The target is a UspA domain-containing protein from octopus.

Target sequence: MAMTGEKRNVILAMDGSEHSNFALEFYKRNIYHPRDKVIAVHVPEYHKLQNSPSVITADADNLSEVFKEESGRIQKNVDTIKKRLDDAGLPDAEVKIIAGKPGEAIVHASQEEQAHLIVTGTRGLGTIRRTLVGSVSDYVLHHANVPVLICRHKSH

Starting binder sequence: VSESWMSFVIPYNPEEYGVSKEILEEQAALLEKALKRDAQGKAEIKVEVSSYLNGDYALDVKIRE

Every structure and binding outcome here is a computer prediction rather than a measurement.

## Trial 1: D38L

Does the swap D38L, in the binder's helix, loosen its hold on the target?

Result: Yes, the predicted hold is far weaker.

Binder D38 hydrogen-bonds to target S64 and forms a salt bridge with target K68. Leucine can do neither, which probably contributes to the variant having no reliable pose.

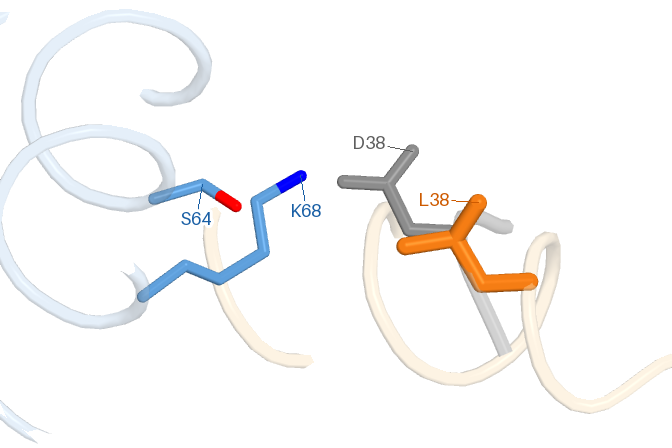
D38L overlaid on the earlier pose near target S64 and K68, with the old side chain gray, the new one orange and target residues blue. Each close-up shows one of several predicted models, with close polar atoms joined by dashes; the text counts only contacts that most of the models share.

## Trial 2: L35T

Where does L35T, in the same helix, land against the best design so far?

Result: Far below it in predicted binding.

Binder L35 rests against target F67. Threonine is shorter and more polar, so it likely covers that aromatic ring poorly. No dependable complex emerges.

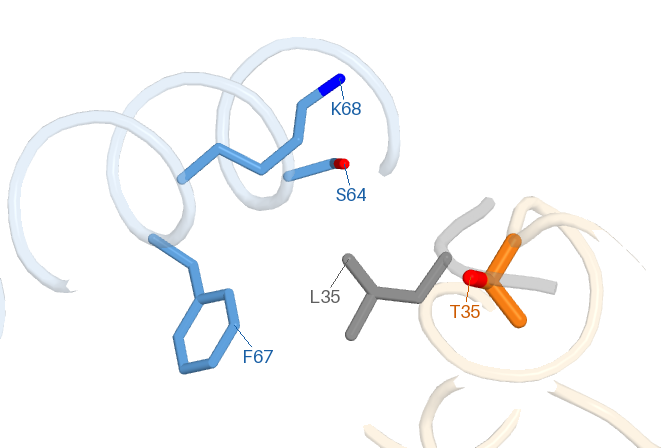
L35T laid onto the earlier pose, beside target S64, F67 and K68.

## Trial 3: S7T

How does S7T, in the binder's first strand, change engagement with the target?

Result: It strengthens predicted engagement, and T7 is carried forward.

Both residues make backbone hydrogen bonds to target V95 and I97, though threonine gives up serine's contact with target K96. Its branched side chain favors strands and may steady this pairing. Elsewhere, binder Y52 gains target I98, while binder L53 moves from target Q111 to E104 and H108.

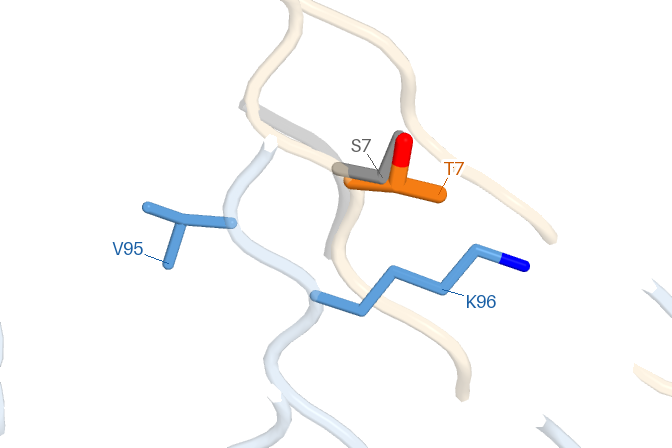
S7T beside target V95 and K96.

## Trial 4: M6Q and I10L

Do the first-strand swaps M6Q and I10L make a stronger binder than the best design so far?

Result: No, it is predicted to be much weaker.

Binder M6 packs against target V78 and I97, whereas polar glutamine finds no lasting partner. L10 keeps isoleucine's contact with target L49 and adds F67. But the pose shifts, and binder T7 loses its backbone bonds. Either swap could be responsible.

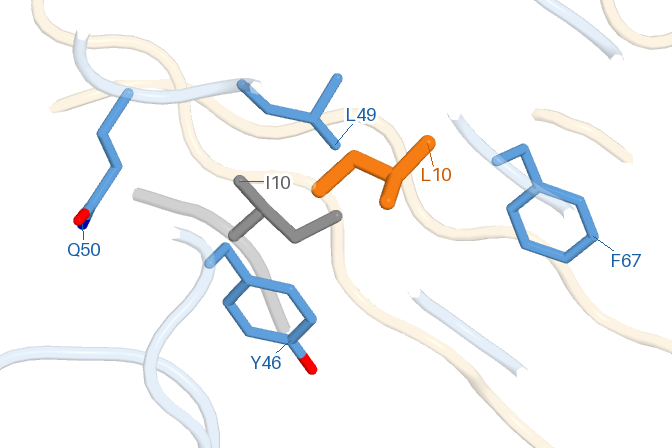
I10L among target Y46, L49, Q50 and F67.

## Trial 5: T7F and D38Q

Do T7F in the strand and D38Q in the helix reduce the binder's hold?

Result: Yes, the modelled hold drops sharply.

The variant has no trustworthy pose. Phenylalanine may crowd the pairing of binder T7 with target V95 and I97, and neutral glutamine cannot replace aspartate's salt bridge to target K68. Their effects cannot be separated here.

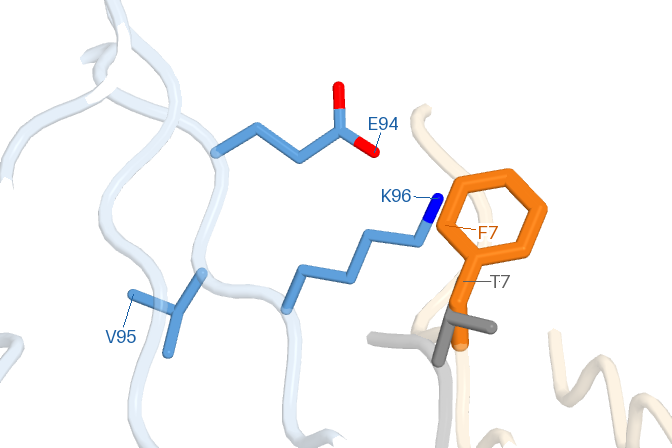
T7F near target E94, V95 and K96.

## Trial 6: V9L

Where does the first-strand swap V9L fall relative to the best design so far?

Result: Far below it, by prediction.

Binder V9 bonds through its backbone to target I97 and A99 and leans on I98. Leucine is also hydrophobic, yet no convincing complex forms. Its longer reach and weaker strand preference may both matter.

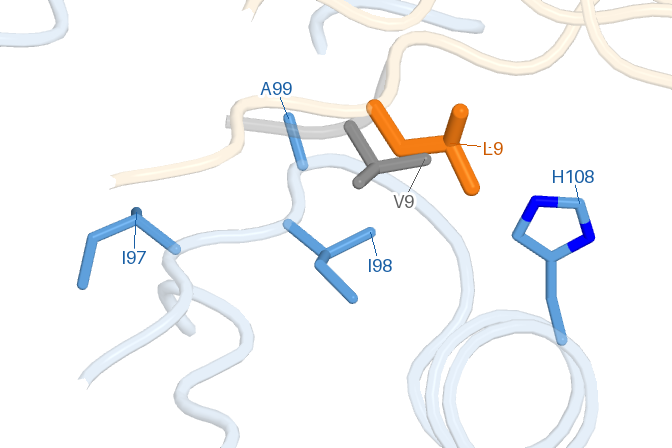
V9L with target I97, I98, A99 and H108.

## Trial 7: S4R and F8Y

What do S4R, in the binder's opening loop, and F8Y, in the following strand, do to engagement?

Result: They strengthen computed engagement, and both stay.

Binder S4 only hydrogen-bonds to the backbone of target A93. Arginine's long, charged side chain reaches much further: it packs against target L85, P91, A93 and V95, forms a salt bridge with D86, and bonds to the backbones of L90, P91 and A93. Binder Y8 keeps phenylalanine's contacts with target F67, S71 and I97 but loses I74. Arginine looks the likelier contributor, though neither swap is tested alone.

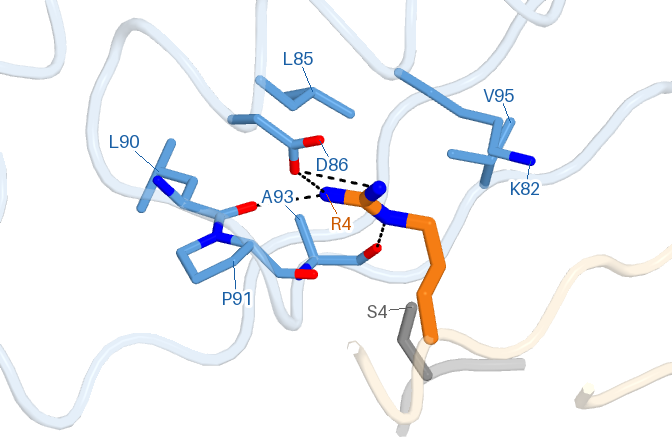
S4R with target K82, L85, D86, L90, P91, A93 and V95.

## Trial 8: W5Y and L31V

Is the variant with W5Y in the opening loop and L31V in the helix a stronger binder?

Result: No, its expected binding is far weaker.

Binder W5 lies against target E94 and makes a backbone bond to V95, while binder L31 touches target L63 and S64. Both replacements are smaller, so lost packing may explain why no reliable pose appears.

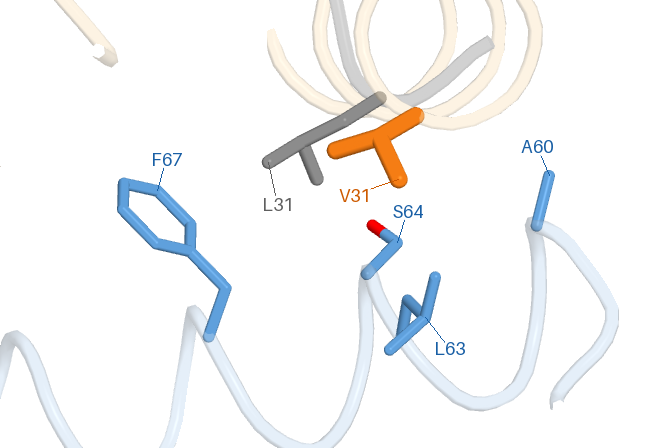
L31V near target A60, L63, S64 and F67.

## Trial 9: W5R and S51L

Does pairing W5R with the second-strand swap S51L weaken the hold?

Result: Yes, the predicted hold is greatly reduced.

Arginine might seem a good partner for target E94, but it lacks tryptophan's broad ring. Binder S51 only grazes target H108 and E112, and leucine adds bulk there. With no credible pose, the cause stays open.

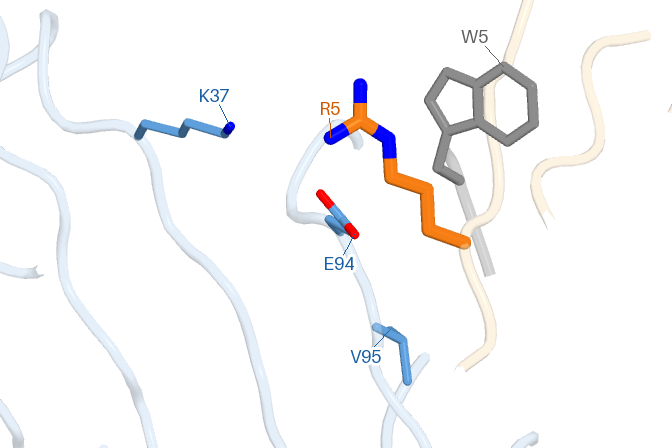
W5R overlaid on the earlier pose, near target K37, E94 and V95.

## Trial 10: P11V

Where does P11V, in the first strand, land against the best design so far?

Result: Below it in modelled binding.

Binder P11 sits against target A99. Valine trades that contact for a backbone hydrogen bond to target Q50. Proline's rigid ring may shape this stretch in a way the new bond cannot make up for.

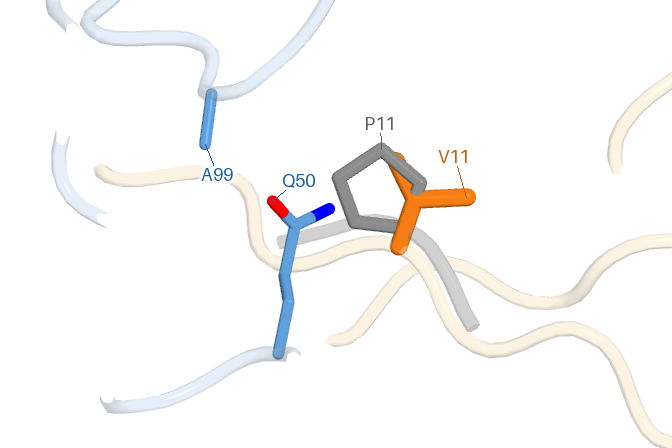
P11V with target Q50 and A99.

## Trial 11: M6G

How does the first-strand swap M6G change engagement?

Result: It greatly weakens predicted engagement.

Binder M6 now packs against target K82, V95 and I97. Glycine removes the side chain and makes the backbone more flexible, either of which could explain the lack of a dependable pose.

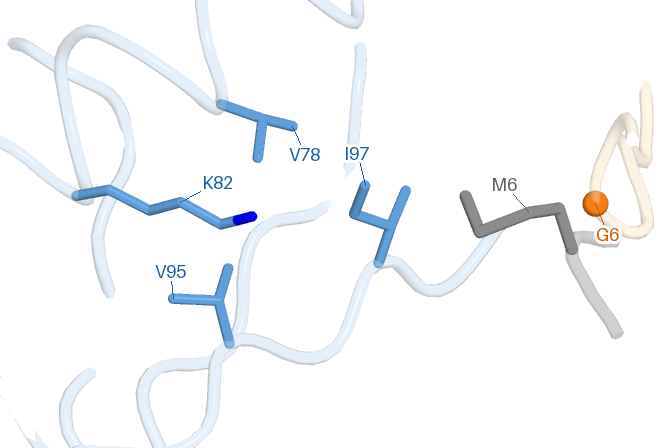
M6G near target V78, K82, V95 and I97.

## Trial 12: Y17L and Y52W

Do the loop swap Y17L and second-strand swap Y52W give a stronger binder?

Result: No, predicted binding is about equal, and neither is kept.

Binder Y17 hydrogen-bonds to the backbones of target Q50 and N51 and touches P53. Leucine loses those bonds but packs against target N51, P53 and I56. Binder W52 preserves tyrosine's packing with target I98 and H108 and adds a hydrogen bond to H108. Gains and losses may cancel.

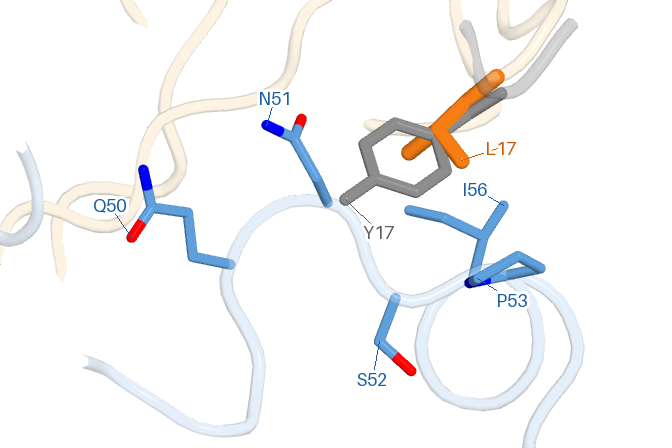
Y17L beside target Q50, N51, S52, P53 and I56.

## Trial 13: M6V and Q27K

Do M6V in the strand and Q27K in the helix loosen the hold?

Result: No, the computed hold becomes firmer, and both are carried forward.

Binder V6 retains only target V95 from methionine's contacts, but it is hydrophobic and suits a strand, unlike glycine. Binder Q27 packs against target I56 and bonds to its backbone. Lysine does the same, while also reaching target V55 and L63 and bonding to the backbone of A58. Its long carbon chain and charged tip seem to suit this mixed surface, although the credit cannot be divided.

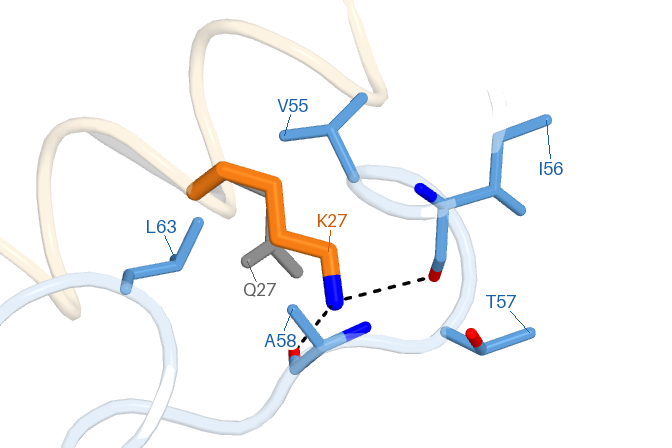
Q27K among target V55, I56, T57, A58 and L63.

## Trial 14: N13L and D38L

Where does the loop swap N13L, combined with D38L in the helix, land against the best design so far?

Result: Below it in expected binding.

Binder N13 has a backbone hydrogen bond with target N51, and L13 makes no consistent contact. Binder L38 touches target S64 but loses aspartate's hydrogen bond there and its salt bridge to K68. A pose survives this time, so D38 appears helpful rather than indispensable.

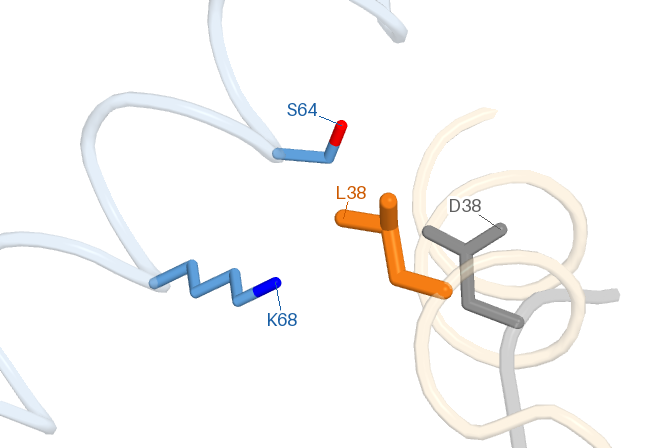
D38L next to target S64 and K68.

## Trial 15: Y52N and L53A

How do the second-strand swaps Y52N and L53A affect engagement?

Result: They weaken predicted engagement.

Binder Y52 covers target I98 and H108, and binder L53 meets target E104 and H108. Asparagine merely brushes target H108 and E112, while alanine has no steady partner. Larger side chains seem necessary to reach this patch.

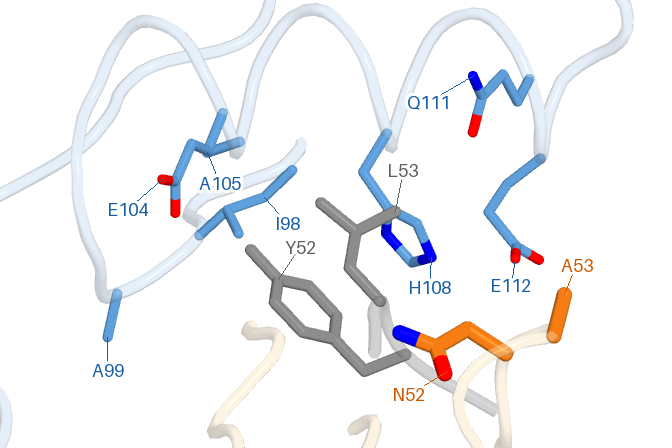
Y52N and L53A near target I98, E104, H108 and E112.

## Trial 16: V9I and I10Y

Do the first-strand swaps V9I and I10Y yield a stronger binder?

Result: No, modelled binding is much weaker.

The pose shifts. Binder position 9 loses its backbone pairing with target I97 and A99 and touches L49 instead. Binder Y10 leaves isoleucine's site among target H47, L49, Q50 and F67 for G100 and K101. Binder R4 also loses its salt bridge to target D86. Extra bulk at either position may push the strand out of place.

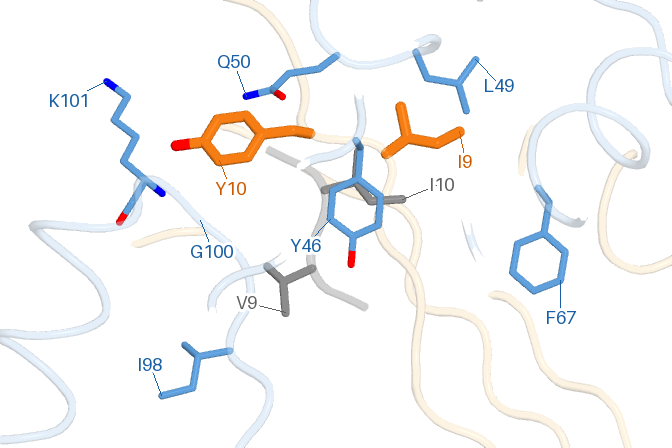
V9I and I10Y near target L49, F67, I98, G100 and K101.

## Trial 17: R4S and I10V

Do R4S in the opening loop and I10V in the strand reduce the hold?

Result: Yes, the predicted hold is reduced.

Serine keeps a bond to the backbone of target A93 and touches D92, but loses arginine's salt bridge to D86 and its wider packing. Binder V10 keeps target L49 and Q50 but drops H47 and F67. Both shorter side chains plausibly contribute.

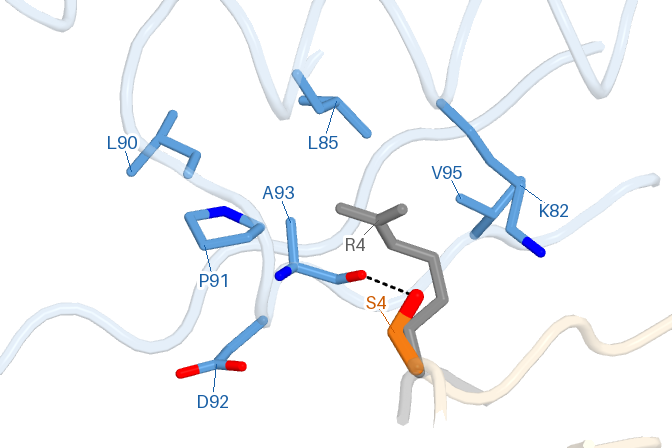
R4S with target K82, L85, L90, P91, D92, A93 and V95.

## What this target wants

The best design overall comes from trial 13. It carries S4R, M6V, S7T, F8Y and Q27K, and is predicted to bind far better than the start, with a confidently modelled interface.

Final binder sequence: VSERWVTYVIPYNPEEYGVSKEILEEKAALLEKALKRDAQGKAEIKVEVSSYLNGDYALDVKIRE

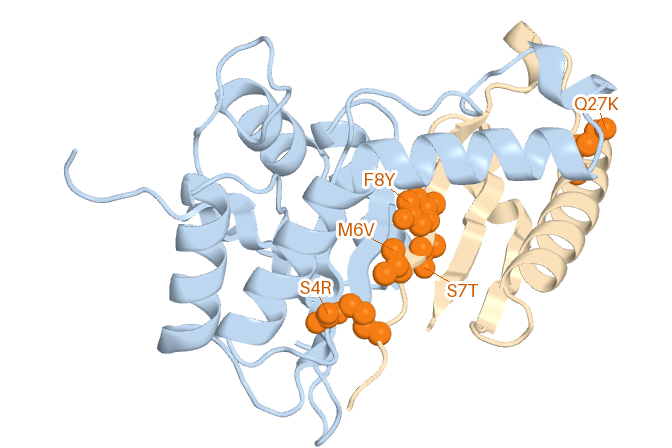
The final complex, with the target pale blue, the binder pale orange and side chains that differ from the start as orange spheres.

Above all, the predictions favor a binder strand paired with target V95 through A99. They favor a hydrophobic side chain at binder position 6, compact branched ones at T7 and V9, an aromatic at 8, isoleucine at 10 and proline at 11. Just before the strand, they favor long, positive R4 facing target D86, and keeping W5.

Along the binder's helix, they favor K27 reaching the backbone of target I56 and A58, leucines at 31 and 35 against target L63 and F67, and acidic D38 opposite target K68. Near target H108, they favor an aromatic at binder position 52 and leucine at 53.

They argue against glycine at binder position 6, extra bulk at 9 or 10, a neutral residue at 38, and trimming the helix's leucines or positions 52 and 53. Many of these preferences rest on paired swaps, so the evidence is most direct for binder positions 6, 7, 9, 11, 35 and 38.